# Mutating a minibinder against the exodeoxyribonuclease VII small subunit

The target is the exodeoxyribonuclease VII small subunit from Bradymonadales.

Target sequence: MTTADKNTSEPNADEIRYTQAMEELESLLDEIDNDGVDLDELALKVERASKLITVCRDKIENTEMQVKAIIDGLESTQGDDG

Starting binder: SSEEEEEELKEIREYIRQQLRGFLRQAREVLREALESGDPEEIDRTLDKLQKIFDNAAEFLPEMREELKRLKD

Co-folded model of the target and the binder:
Amino acid sequence: MTTADKNTSEPNADEIRYTQAMEELESLLDEIDNDGVDLDELALKVERASKLITVCRDKIENTEMQVKAIIDGLESTQGDDG
Amino acid sequence: SSEEEEEELKEIREYIRQQLRGFLRQAREVLREALESGDPEEIDRTLDKLQKIFDNAAEFLPEMREELKRLKD
């Protein structure tokens, strides 16, 4: 069962993308930490990091919307359901 | 000169490294807090904090990209 998640046959799109993005950001940091990265390589890594961060922002916002919906359901048992 | 360009590249690389390291550390810490919480209101506050961390990074990286473009010229 644990190996099924690595196949991406059943993607948990929100969590897989966020976790993979964070792992890739960590890898980019390691690569930038190397003194041999030239200007062109650094620019590509910054571009990729910027894109990954935008993806993560979208997923965080989506998750927060889900959490707020749960909170609203708990607090609004009289108001919204009525 | 070529030596000045290498020094500028090193300085920008170090700055980007520091910012990314700080960002990743904060993001991981705040995410861990959210995953350990069972309270939806705590999770919501933690996600709001996480959103702010990502907003800051989303502003920082394009600025660094612009600086790198200037060095390329």
């Amino acid at each position: 069962m644990t190996t099924a998640d690595k196949n991406t046959s059943e993607p948990n799109a929100d969590e897989i993308r966020y976790t993979q993005a964070m792992e890739e950001l960590e890898s980019l940091l390691d690569e930038i930490d190397n003194d041999g990265v030239d200007l062109d390589e650094l620019a590509l890594k910054v571009e990729r990091a910027s894109k990954l961060i935008t993806v993560c922002r979208d997923k965080i916002e989506n998750t927060e919307m889900q959490v707020k919906a749960i909170i609203d359901g708990l607090e609004s048992t009289q108001g919204d359901d009525g | 000169s070529s030596e000045e360009e290498e020094e500028e590249l090193k300085e920008i690389r170090e700055y980007i490294r520091q910012q990314l390291r700080g960002f990743l550390r904060q993001a991981r810490e705040v995410l861990r807090e959210a995953l350990e919480s069972g309270d939806p209101e705590e999770i919501d506050r933690t996600l709001d904090k996480l959103q702010k961390i990502f907003d800051n990074a989303a502003e920082f990286l394009p600025e660094m990209r612009e600086e790198l473009k200037r060095l390329k010229d």

Every structure and outcome here is a computed prediction, and none comes from measurement.

Trial 1. Predicted binding after R21→K/I43→W deteriorates relative to the reference, the best design so far, which for now remains the starting binder. Binder K21 lies against target L29, as the arginine did. W43 keeps target V67 and reaches I71, but binder P40 loses I71. The bulky indole may simply displace a neighbor, although a paired change cannot show which mutation is responsible.

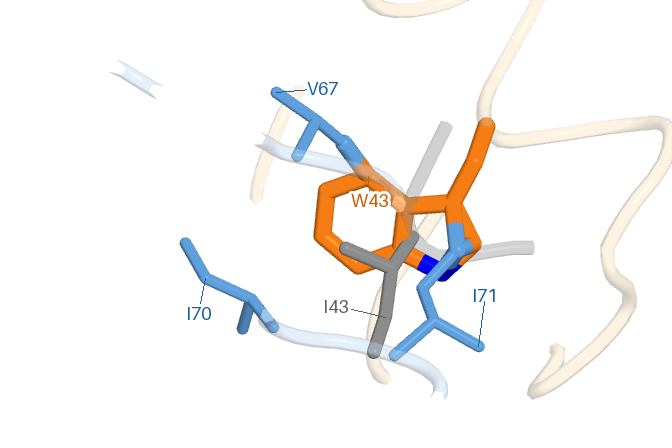
I43→W beside target V67, I70 and I71, with the old side chain gray, the new one orange and target residues blue. Throughout, dashed lines are the polar contacts of just the one model drawn; a bond that most other predictions lack is treated as absent in the text.

Trial 2. Swap in R13→V/D55→E and the design ends up a much weaker predicted binder. Binder R13 lay against target I32 and L42, formed a salt bridge with D35 and hydrogen-bonded to the V37 backbone; the short valine only rests on V37. Binder E55 preserves the salt bridge to target R57. Losing the arginine's interactions is the most visible change, but that does not establish it as the cause.

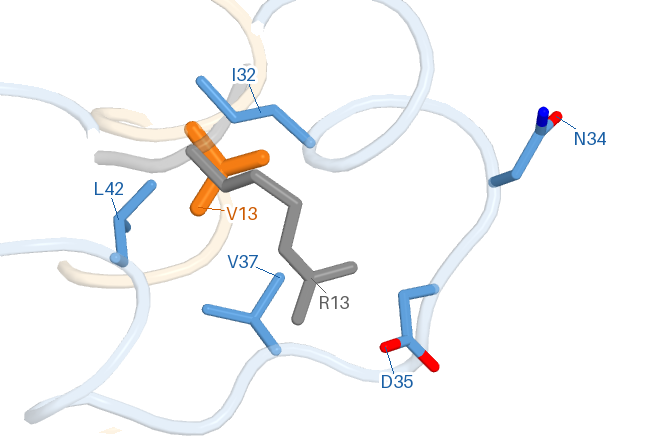
R13→V with target I32, D35, V37 and L42.

Trial 3. It seems that L50→K/K72→L, placed in the reference, is highly unfavorable to predicted binding. Binder L50 sat against target I60, while binder K72 touched target L39 and paired with D40. The mutant cannot be placed reliably, so its contacts are unknown. Putting a charge in a hydrophobic spot and removing a salt bridge are both plausible costs.

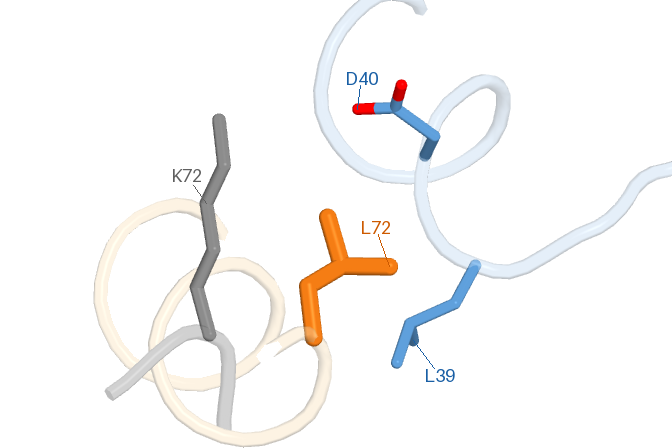
K72→L with target L39 and D40.

Trial 4. In this binder, R13→V/Q51→Y does not appreciably alter predicted binding, and the reference stands. V13 only grazes target I32 and L42, while position 51 trades target I60 for R57 and E61. Since R13→V also appeared in trial 2, either the arginine is dispensable or the tyrosine compensates for its loss.

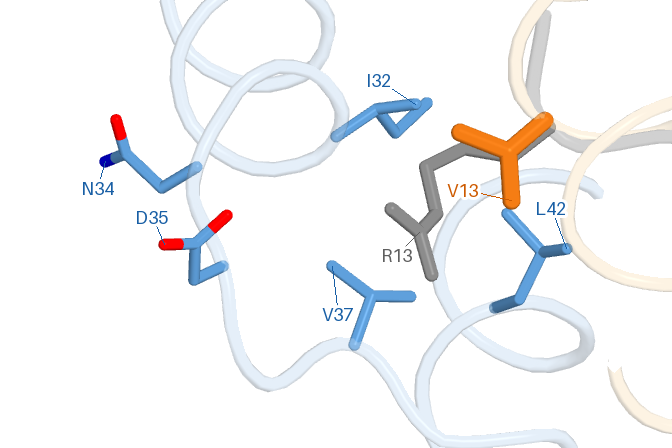
R13→V near target I32, D35, V37 and L42.

Trial 5. The thing to know about L50→Y/L61→I is that it weakens the modelled interaction. Binder position 50 leaves target I60 and merely brushes I53. Position 61 keeps target V46 but shifts from A49 and S50 to L42 and A43, and binder I43 loses target V67. The binder appears to slide along the target, perhaps because one of the new shapes fits poorly where leucine sat.

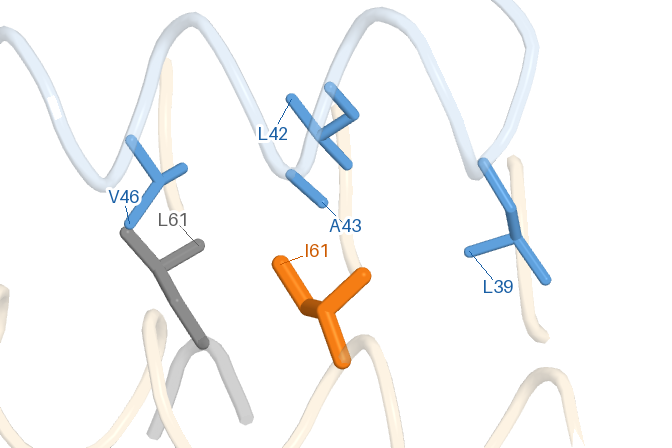
L61→I with target L39, L42, A43 and V46, the old binder overlaid on the new pose.

Trial 6. Predicted binding after P40→V/E41→K remains comparable, so neither mutation is kept. Binder K41 replaces a like-charge approach to target E75 with a salt bridge and still touches I71. V40 retains target I71 but not I70, and binder I43 loses target V67. These losses may offset the better charge pairing, or the bridge may be worth little.

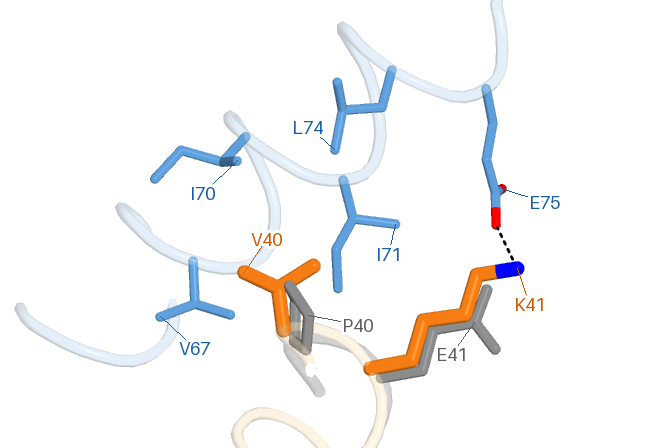
P40→V/E41→K with target V67, I70, I71 and E75.

Trial 7. Swap in L24→N/L50→F and the binder is expected to bind far more weakly. Binder L24 nestled among target L25, E26 and L29, and binder L50 met target I60. No trustworthy arrangement emerges for the mutant. Polar asparagine probably suits the leucine-rich patch poorly, though the phenylalanine could also be responsible.

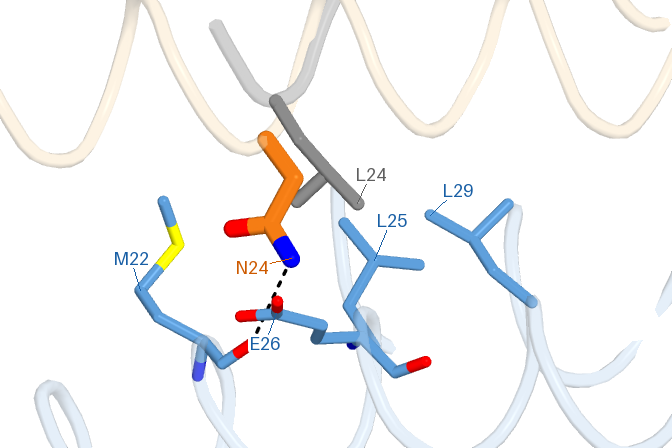
L24→N with target M22, L25, E26 and L29.

Trial 8. It seems that R13→T/E41→W is inconsequential for predicted binding, and the reference is unchanged. Binder T13 gives up the arginine's polar bonds and just skims target I32 and L42. W41 removes the acid near target E75 and lies against I71 and L74. Once again a design does without R13, suggesting that a well-connected residue need not be essential.

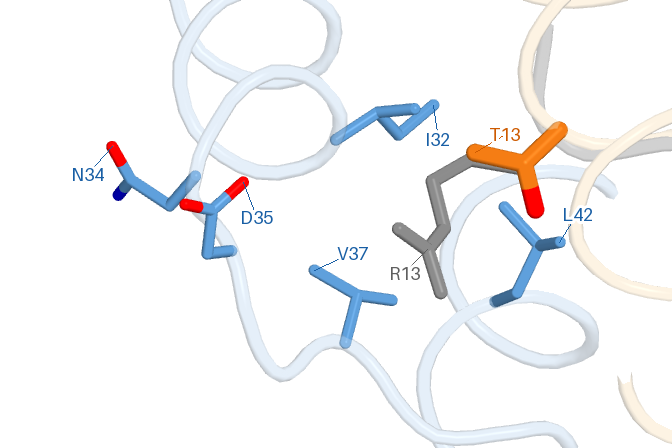
R13→T with target I32, D35, V37 and L42.

Trial 9. In this binder, R17→N/L61→F sharply reduces predicted binding and changes the pose. Binder R17 leaned on target L29 and formed a salt bridge with D33; the short, neutral asparagine makes only glancing contact with V37 and L42. F61 keeps target V46 but exchanges A49 and S50 for L39, L42 and A43. Either the lost charge or the added bulk could drive the rearrangement.

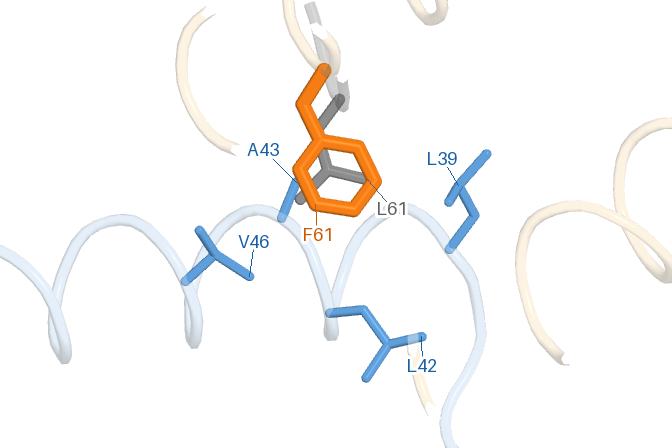
L61→F with target L39, L42, A43 and V46, the old binder superposed on the new pose.

Trial 10. The thing to know about F23→E/I43→F is that it greatly weakens the computed interaction. Binder F23 and I43 touched target I53 and V67, respectively, and neither replacement finds a lasting partner. Binder I16 also loses target L42 and V46. Glutamate is a poor chemical match for isoleucine, and, as in trial 1, an aromatic ring at binder position 43 may be too large.

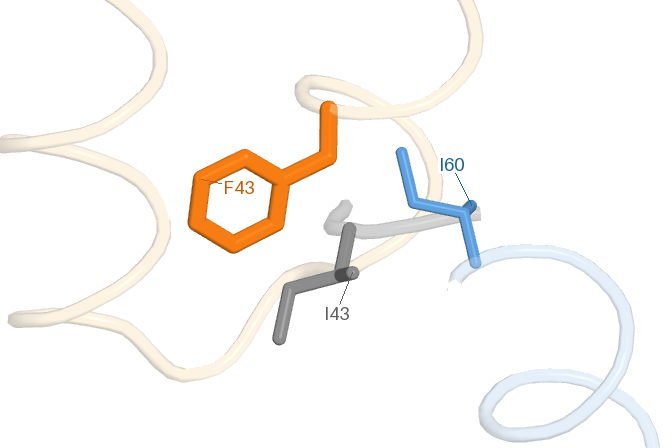
I43→F with target I60, the old binder laid over the new pose.

Trial 11. Predicted binding after L47→E/D55→Q deteriorates. Binder position 47 moves from target T63 and E64 to V67, and neutral Q55 scarcely reaches target R57, the aspartate's salt-bridge partner. Binder F23 also loses target I53. Repulsion between the new glutamate and target E64 is a reasonable explanation, as is the missing bridge.

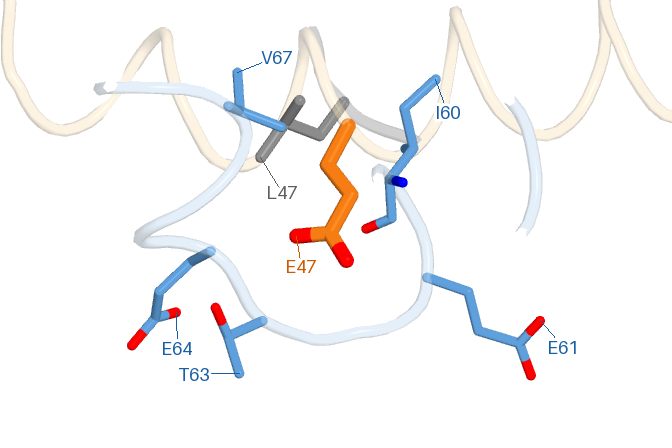
L47→E with target I60, T63, E64 and V67, the old binder overlaid on the new pose.

Trial 12. Swap in R17→K/R65→L and the design ends up a stronger predicted binder. Binder K17 preserves the contact with target L29 and the salt bridge to D33, and adds I32. L65 gives up a salt bridge to target E47 and instead settles against A43 and E47. Added packing, with the positive charge at 17 retained, may explain the gain, though neither mutation is tested alone. Both are carried forward in the new reference.

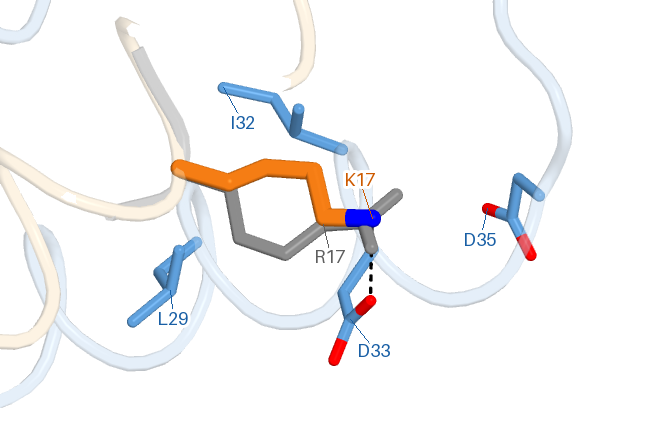
R17→K with target L29, I32, D33 and D35.

Trial 13. It seems that D44→A/D48→H, placed in this reference, is favorable to predicted binding. Both binder aspartates sat near the negatively charged target E64. A44 only lightly touches target E64, V67, K68 and I71, whereas H48 rests against E64 and hydrogen-bonds to it. Binder Q51 also gains target E61. Relief of repulsion and the new hydrogen bond are likely contributors, and both mutations join the reference.

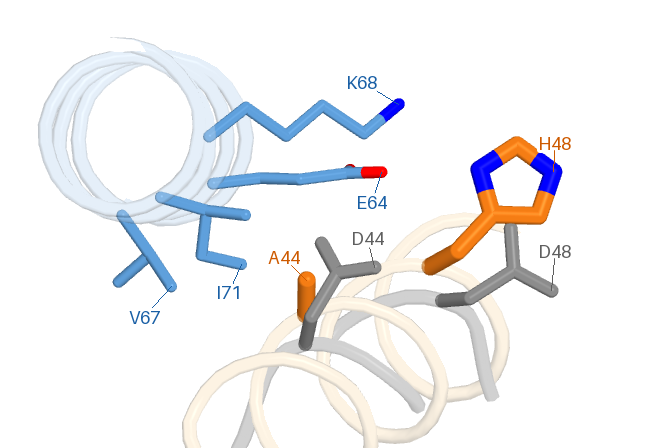
D44→A/D48→H with target E64, V67, K68 and I71.

Trial 14. In this binder, P40→L/D55→E leaves predicted binding about the same and is not retained. L40 meets target I71 as proline did, while E55 slips from a salt bridge to faint contact with target R57. Each mutation from trial 2 has now been tolerated in another setting. That earlier drop may reflect their combination, but the contacts do not explain it.

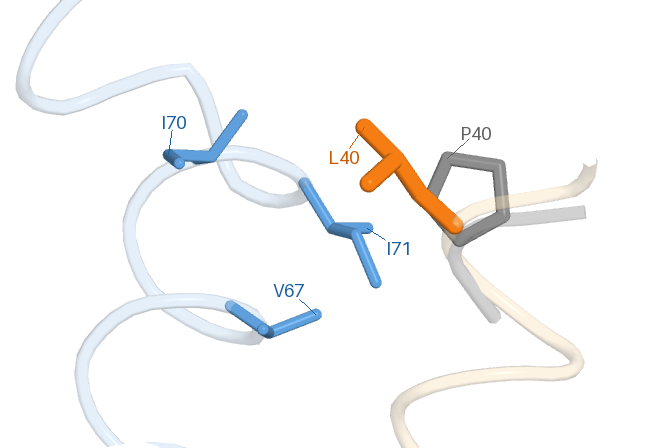
P40→L with target V67, I70 and I71.

Trial 15. The thing to know about E41→Y/L47→N is that it weakens the predicted interaction. Binder Y41 has no stable target contact, where glutamate touched I71, and N47 keeps target E64 but loses T63. Binder H48 loses its hydrogen bond to target E64, and binder P40 parts from target I71. A polar residue at 47 may loosen this stretch of the binder's second helix, consistent with trial 11.

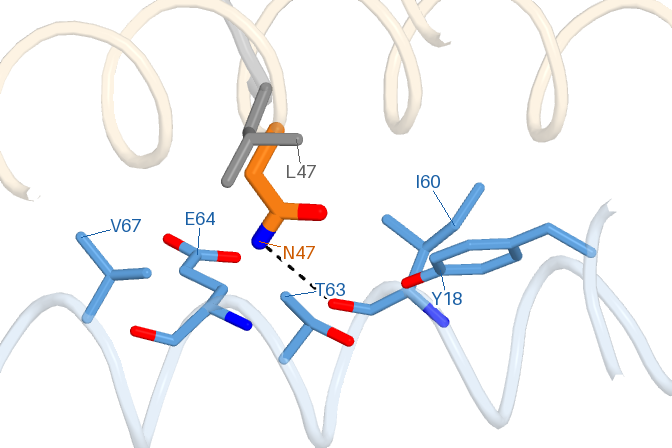
L47→N with target I60, T63, E64 and V67.

Trial 16. Modelled binding after L47→I/L50→M declines. Binder I47 holds on to target E64 but not T63, while M50 keeps target I60 and adds Y18. Both replacements are hydrophobic, so shape probably matters as well as polarity. Every substitute for binder L47 has lost target T63, although each came with another mutation.

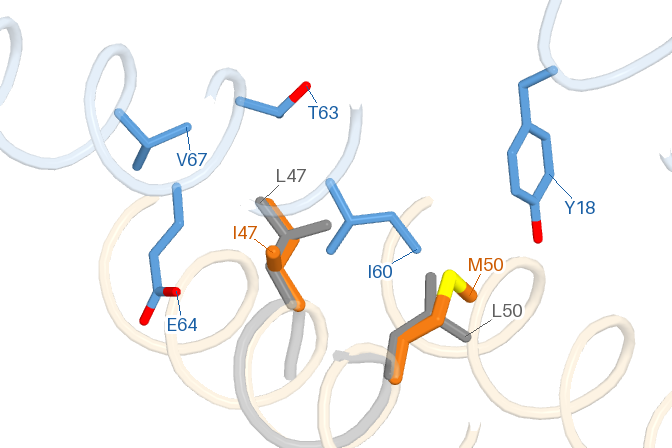
L47→I/L50→M with target Y18, I60, T63 and E64.

Trial 17. Swap in P40→W/L61→Y and the design is predicted to bind much like the reference, which stays in place. Binder W40 extends from target I71 to V67 and I70. Y61 keeps target V46 and S50 and trades A49 for I53. The broader contact at 40 brings no net gain in this pair, and the tolerated tyrosine suggests that aromatic bulk at 61 does not alone explain trial 9.

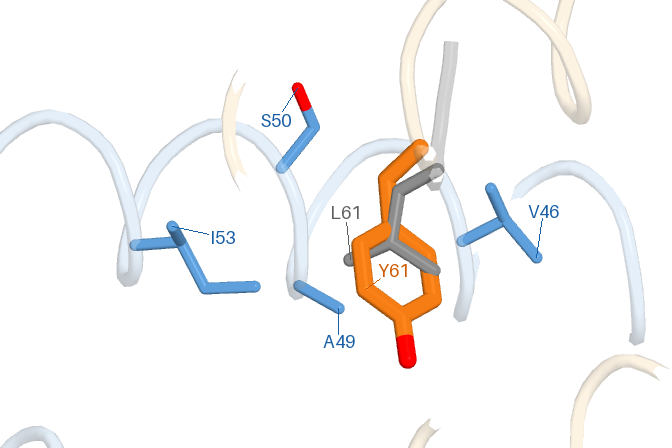
L61→Y with target V46, A49, S50 and I53.

The best design overall comes from trial 13 and carries R17→K/D44→A/D48→H/R65→L. It is predicted to bind better than the starting binder, and its interface is modelled with confidence.

Final binder: SSEEEEEELKEIREYIKQQLRGFLRQAREVLREALESGDPEEIARTLHKLQKIFDNAAEFLPEMLEELKRLKD

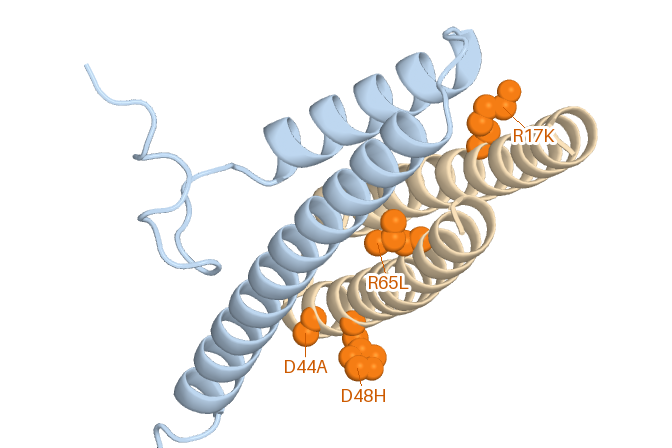
The final complex, with the target pale blue, the binder pale orange and side chains that differ from the start as orange spheres.

Against this target, the predictions favor a hydrophobic face spread over both binder helices. On the first, I16 meets target V46, F23 meets target I53, and L24 meets target L25 and L29. On the second, I43, L47, L50 and L61 cover target V67, T63, I60 and V46, respectively. Binder F54 lies among target Y18, M22, I53 and I60, and binder L68 sits against target L39 and L42, though neither was mutated to test its importance.

Around that face, the predictions favor side chains that complement the target's acids. Binder K17, R28 and K72 pair with target D33, E26 and D40, respectively. Near target E64, the preferred binder combination is a small neutral residue at 44 and a hydrogen-bond donor at 48. Not every salt bridge appears necessary: leucine serves at binder position 65, and positions 13, 40 and 41 accept varied side chains in some pairings.

The predictions argue against acids facing target E64, polar replacements for binder F23, L24 or L47, and large aromatics at binder position 43. They also favor keeping leucine at 47 and 50, since every design that changes either fares worse. Because all mutations came in pairs, these single-position preferences remain inferences.